# Fitting a Nanobody to Ribosomal Protein bL21

The surface our nanobody covered combined an exposed strand edge, a leucine-rich loop and a neighboring polar stretch. It belonged to bL21, a protein of the large ribosomal subunit, here from Actinomycetota.

The target sequence: MYAVIATGGKQVRVAEGQQVHVELLGLEQGASVDFTPVLVVDGDTVLATPTQLAGSKVSGRIVGSAAGPKINGFTYKRRTNQRRRYGHRQHYQVVEITSIAKG

The starting nanobody: EVQLVESGGGLVQPGGSLTLSCAASGFTVDEYRMAWYRQAPGKKRELVAGIEPDGIKAYMDSVKGRFTISRDNAKNSVYLQMNSLRAEDTAVYYCARNRRDEYWGYIESLSWGQGTLVTVSS

All structures and outcomes here were computed, not measured, and real binding may differ. Numbering runs sequentially along each chain, not by an antibody scheme. Every change was made to the binder's best version so far, which I'll call the working design.

## Variant 1

We began with Ala58 to Tyr in CDR2 and Trp104 to Asp in CDR3. The old residues rested on target Leu25 and His91, respectively. With these changes, the target was predicted to find the binder a looser partner. No reliable pose emerged to say which was responsible.

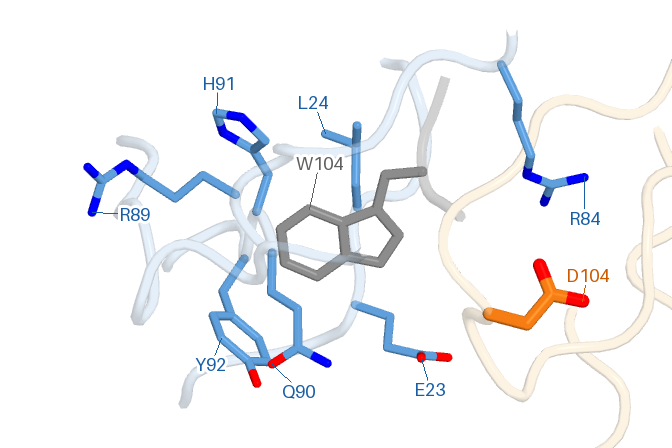
Trp104 to Asp, overlaid on the earlier pose, with the old side chain gray, the new orange, and target residues including His91 blue. Each close-up shows one of several predicted models, with close polar atoms joined by dashes; the text goes by what most predictions agree on, which may be fewer bonds.

## Variant 2

Next came Lys57 to Gln and Tyr103 to Thr. Lys57 paired backbones with target Asp34, while Tyr103 lay against target Tyr86 and His88. For predicted binding, the pair was detrimental. The binder's placement became uncertain, leaving the cause open.

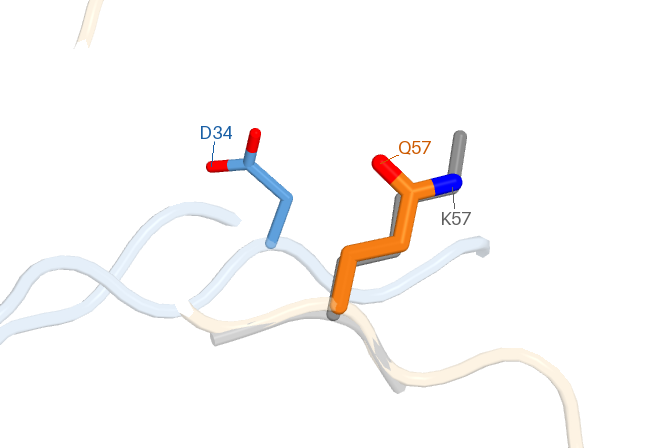
Lys57 to Gln beside target Asp34.

## Variant 3

Glu102 to Tyr and Trp104 to Tyr altered CDR3, where the glutamate grazed target His88 and the tryptophan met target His91. This variant was expected to bind about equally well. Tyr102 hydrogen-bonded to target Gln90 and Tyr104 leaned on target Arg85, perhaps an even trade. The starting design stayed.

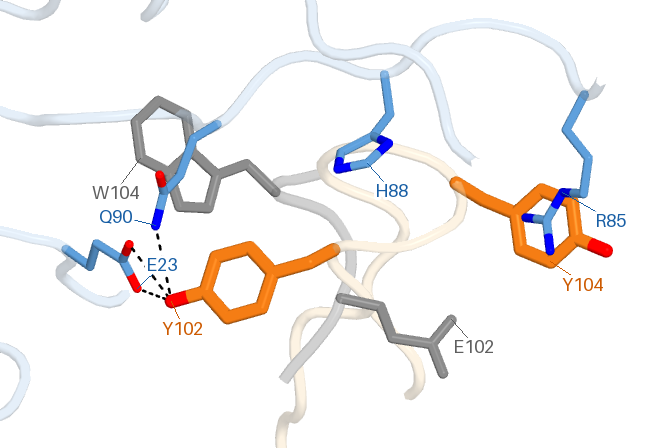
Glu102 to Tyr and Trp104 to Tyr near target Arg85 and Gln90, with the old binder overlaid on the new pose.

## Variant 4

Arg33 to Val, in CDR1, came with Glu102 to Leu. The arginine hydrogen-bonded to the backbone of target Leu24, and the glutamate skimmed target His88. The mutant was predicted to bind less avidly than the working design. Its pose was unresolved, though valine's side chain cannot supply that bond.

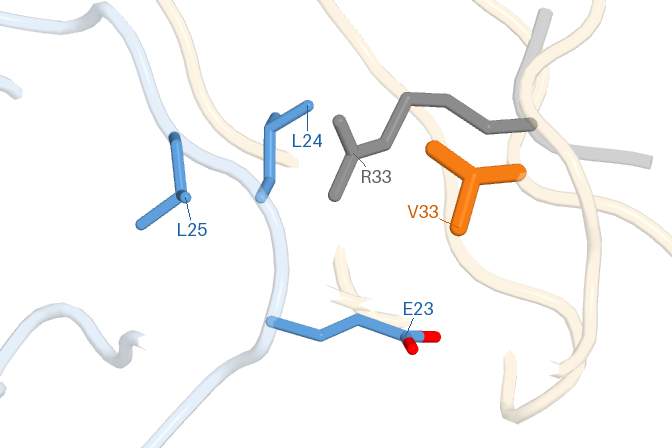
Arg33 to Val near target Glu23, Leu24 and Leu25.

## Variant 5

Now take Asp54 to Glu with Trp104 to Asp. Asp54, in CDR2, brushed target Ala6, Thr7 and Gly8; Trp104 sat against target His91. The computed outcome was a gain in binding, and this became the working design. Glu54 kept the same faint contacts and Asp104 had no stable partner, so the contacts did not explain it.

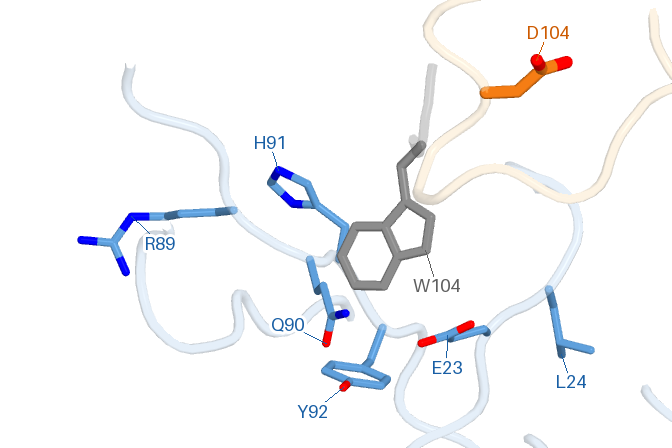
Trp104 to Asp near target Gln90, His91 and Tyr92.

## Variant 6

Gly50 to Tyr and Ala58 to Trp both fell in CDR2. The glycine lightly touched target Leu25, and the alanine target Leu27, Ser32 and Val33. Per the model, binding moved sharply downward, with no dependable pose. Probably the rings lacked room, which would also fit Tyr58 earlier.

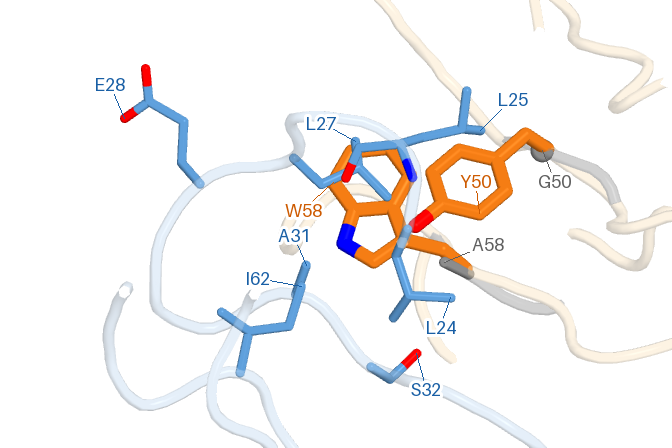
Gly50 to Tyr and Ala58 to Trp, overlaid on the earlier pose near target Leu25 and Leu27.

## Variant 7

Glu52 to Val accompanied Tyr59 to Glu. Glu52 touched target Leu24 and hydrogen-bonded to target Leu25's backbone; Tyr59 paired backbones with target Ser32. The target was expected to find this a looser partner. In a shifted pose, Val52 scarcely reached Leu25, while Glu59 kept its backbone bond but approached target Asp34. The lost bond or charge repulsion may have hurt.

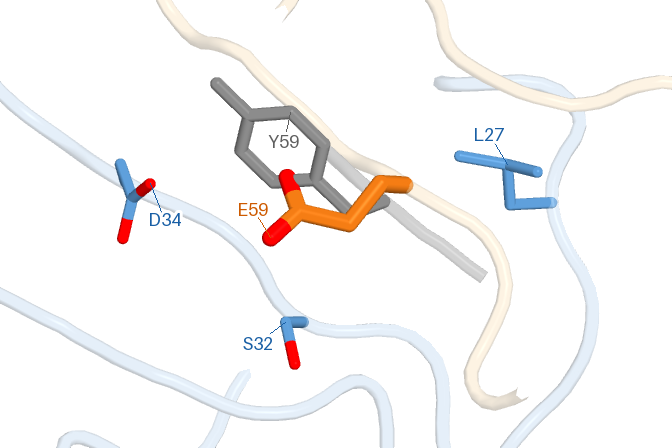
Tyr59 to Glu near target Ser32 and Asp34.

## Variant 8

Glu54 to Tyr came alone, at a position just touching target Ala6 through Gly8. As far as modelled binding went, it was detrimental. No trustworthy pose resulted; perhaps a rigid ring suited that turn less than a flexible acid.

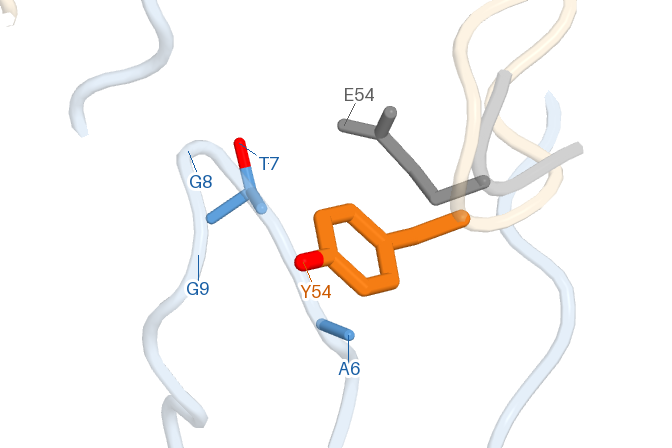
Glu54 to Tyr beside target Ala6 through Gly9.

## Variant 9

Consider Ile56 to Val with Tyr59 to Ile. Ile56, in CDR2, nestled among target Thr7, Leu24 and Phe35, and Tyr59 held target Ser32's backbone. The binder was predicted to be far less able to bind. It could not be placed reliably, although trimming a hydrophobic contact plausibly contributed.

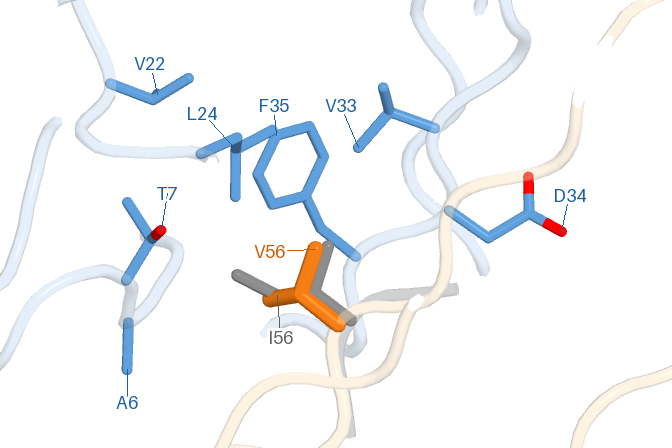
Ile56 to Val among target Thr7, Leu24 and Phe35.

## Variant 10

Arg33 to Ala joined Tyr59 to Asn. By now Arg33 lay against target Leu25, with Tyr59 still bonded to target Ser32. This mutant was expected to bind much less avidly. No clear pose formed, possibly because two large side chains were lost together.

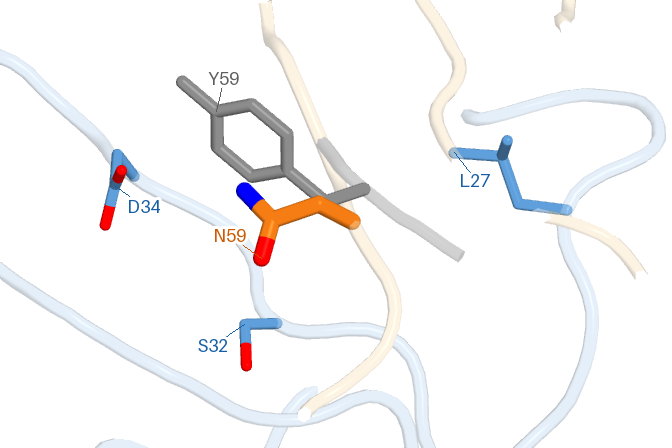
Tyr59 to Asn near target Leu27, Ser32 and Asp34.

## Variant 11

Tyr59 to Pro and Tyr103 to Asn replaced the partners of target Ser32 and His91, respectively. The predicted outcome was a large loss of binding. The pose was uncertain, but proline lacks a backbone amide hydrogen and may have disrupted strand pairing.

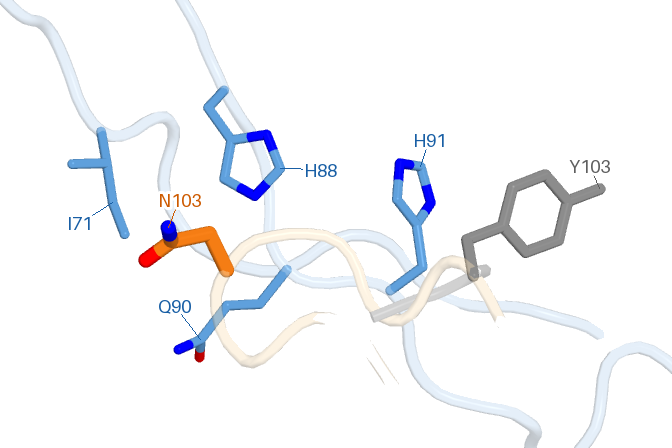
Tyr103 to Asn, overlaid on the earlier pose near target His88 and His91.

## Variant 12

Arg33 to Met and Tyr59 to Gln revisited the contacts with target Leu25 and Ser32. Modelled binding moved downward. No pose was convincing, though long replacements apparently did not suffice.

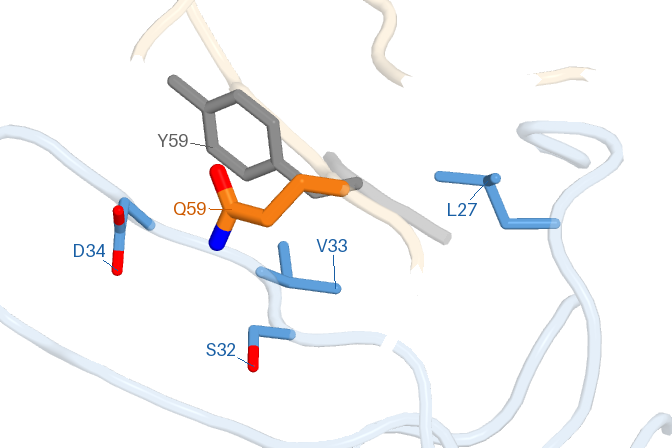
Tyr59 to Gln beside target Ser32, Val33 and Asp34.

## Variant 13

Arg33 to Met returned with Glu102 to Leu. The arginine covered target Leu25, while the glutamate had no consistent contact. The prediction made this a looser partner, without a settled pose. Suspicion fell on losing arginine, though that change was not isolated.

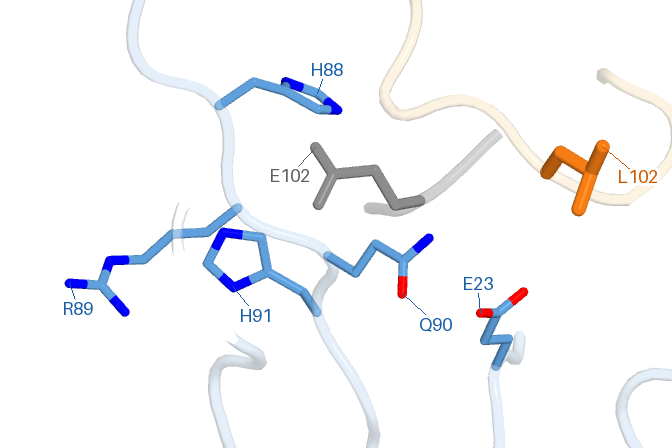
Glu102 to Leu, overlaid on the earlier pose near target His88 and Gln90.

## Variant 14

Glu52 to Asn was a single change at the residue touching target Leu24 and bonding to target Leu25's backbone. For predicted binding it was strongly beneficial, and it was carried forward. Asn52 hydrogen-bonded to target Glu23's backbone and rested on Leu25, while binder Glu54 gained contacts with target Thr7 and Gly9. A shorter, neutral amide probably sat more comfortably near acidic Glu23.

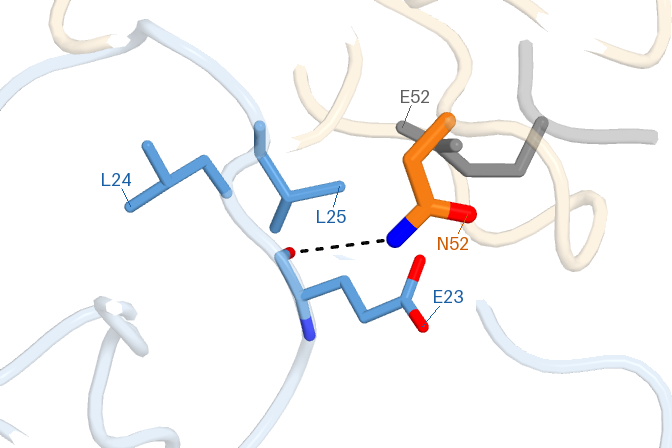
Glu52 to Asn beside target Glu23, Leu24 and Leu25.

## Variant 15

Ala58 to Thr also came alone, where alanine now fitted against target Leu25 and Leu27. The model left this binder far less able to bind. Thr58 met target Leu24, Leu27 and Val33, but the pose shifted, and binder Leu47 and Asn52 lost their packing against the target loop. Even a small branch seemed too much.

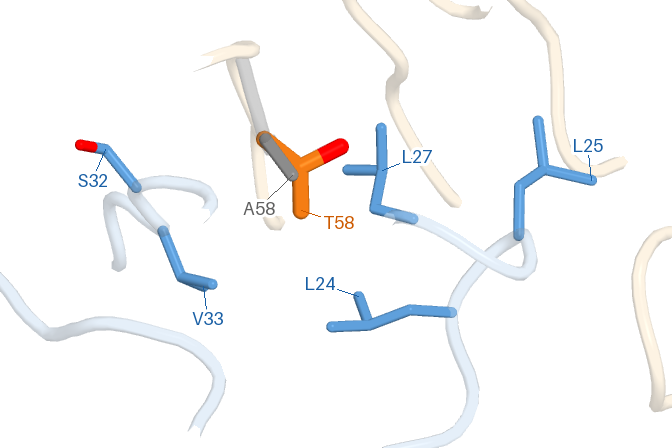
Ala58 to Thr among target Leu24, Leu25, Leu27 and Val33.

## Variant 16

Ala58 to Leu came with Arg100 to Ile. The alanine touched those same two target leucines, and Arg100, in CDR3, formed a salt bridge with target Glu23. The mutant was predicted to bind far less avidly. The binder shifted, putting Leu58 on target Ala31 and Ile100 on target Leu24 and Leu25. Crowding, the missing bridge, or both could account for it.

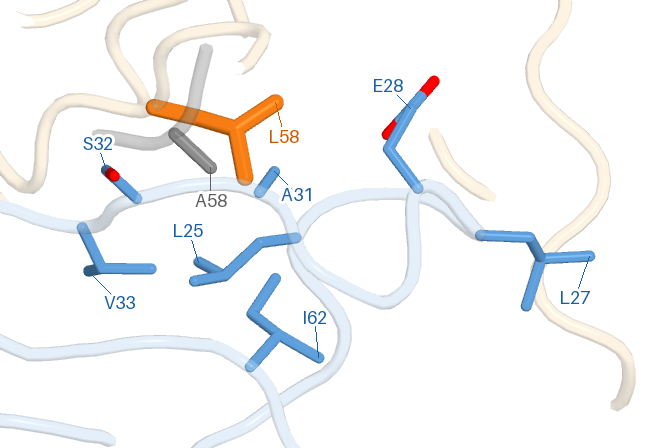
Ala58 to Leu near target Leu25, Leu27 and Ala31.

## Variant 17

Asn98 to Glu and Tyr103 to Lys both lay in CDR3. Asn98 had no lasting contact, whereas Tyr103 pressed against target Leu24 and His91. The computed outcome was a gain in binding, giving a new working design. Glu98 still had no steady partner, but Lys103's backbone bonded to target Gln90, and binder Arg33 gained a bond to target Leu25's backbone. The loop may have settled more favorably, though neither change earned the credit alone.

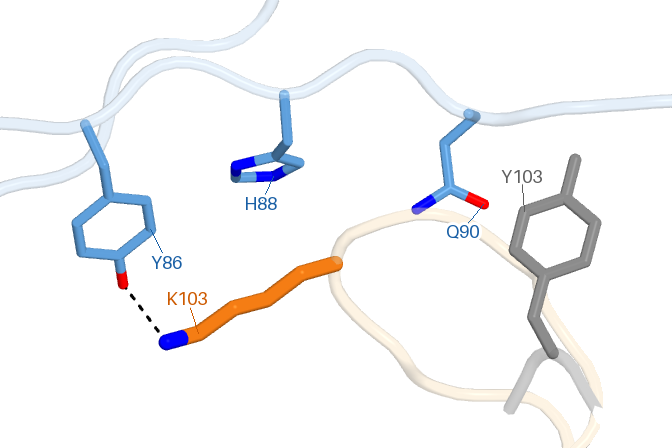
Tyr103 to Lys near target Tyr86, His88 and Gln90, with the old binder overlaid on the new pose.

## Variant 18

Arg33 to Trp was paired with Tyr106 to Ser. Arg33 touched and hydrogen-bonded to target Leu25; Tyr106, in CDR3, covered target Leu24 and His91, bonding to the latter. Per the model, binding moved downward. Trp33 lay against target Glu23 and Leu25, while Ser106 only grazed Leu24. New contacts elsewhere apparently did not repay the lost bonds and packing.

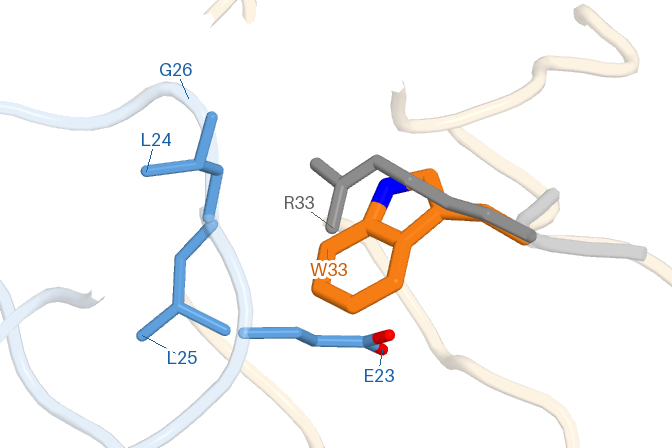
Arg33 to Trp beside target Glu23 through Gly26.

## What this target wants

The best design was variant 17, predicted to bind far better than the start. It carried Glu52 to Asn, Asp54 to Glu, Asn98 to Glu, Tyr103 to Lys and Trp104 to Asp.

Its sequence: EVQLVESGGGLVQPGGSLTLSCAASGFTVDEYRMAWYRQAPGKKRELVAGINPEGIKAYMDSVKGRFTISRDNAKNSVYLQMNSLRAEDTAVYYCARERRDEKDGYIESLSWGQGTLVTVSS

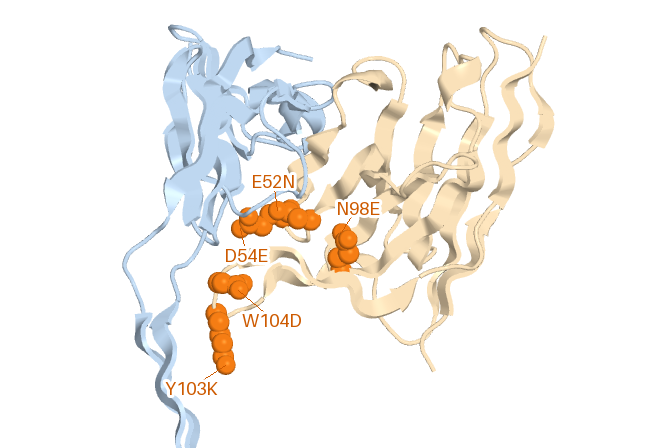
The final complex, with the target pale blue, the binder pale orange and the changed side chains as orange spheres.

So what did the predictions favor? Along the strand edge, binder Lys57 and Tyr59 paired backbones with target Asp34 and Ser32. Beside them, hydrophobic Ile56 and small Ala58 met target Leu25, and framework Leu47 covered target Gly26 and Leu27. Near target Glu23, the model favored neutral Asn52 and positive Arg100, while flexible Glu54 reached the backbone of target Gly8 and Gly9. Binder Arg33 held target Leu25, aromatic Tyr106 covered target Leu24 and His91, and binder positions 102 to 104 used their backbones to engage target Gln90 and His91.

The predictions argued against anything larger than alanine at binder position 58, glutamate at 52 and tyrosine at 54. Every variant replacing Arg33 or Tyr59 also fared worse, though always with a second change present, so the case for keeping those two was suggestive rather than settled.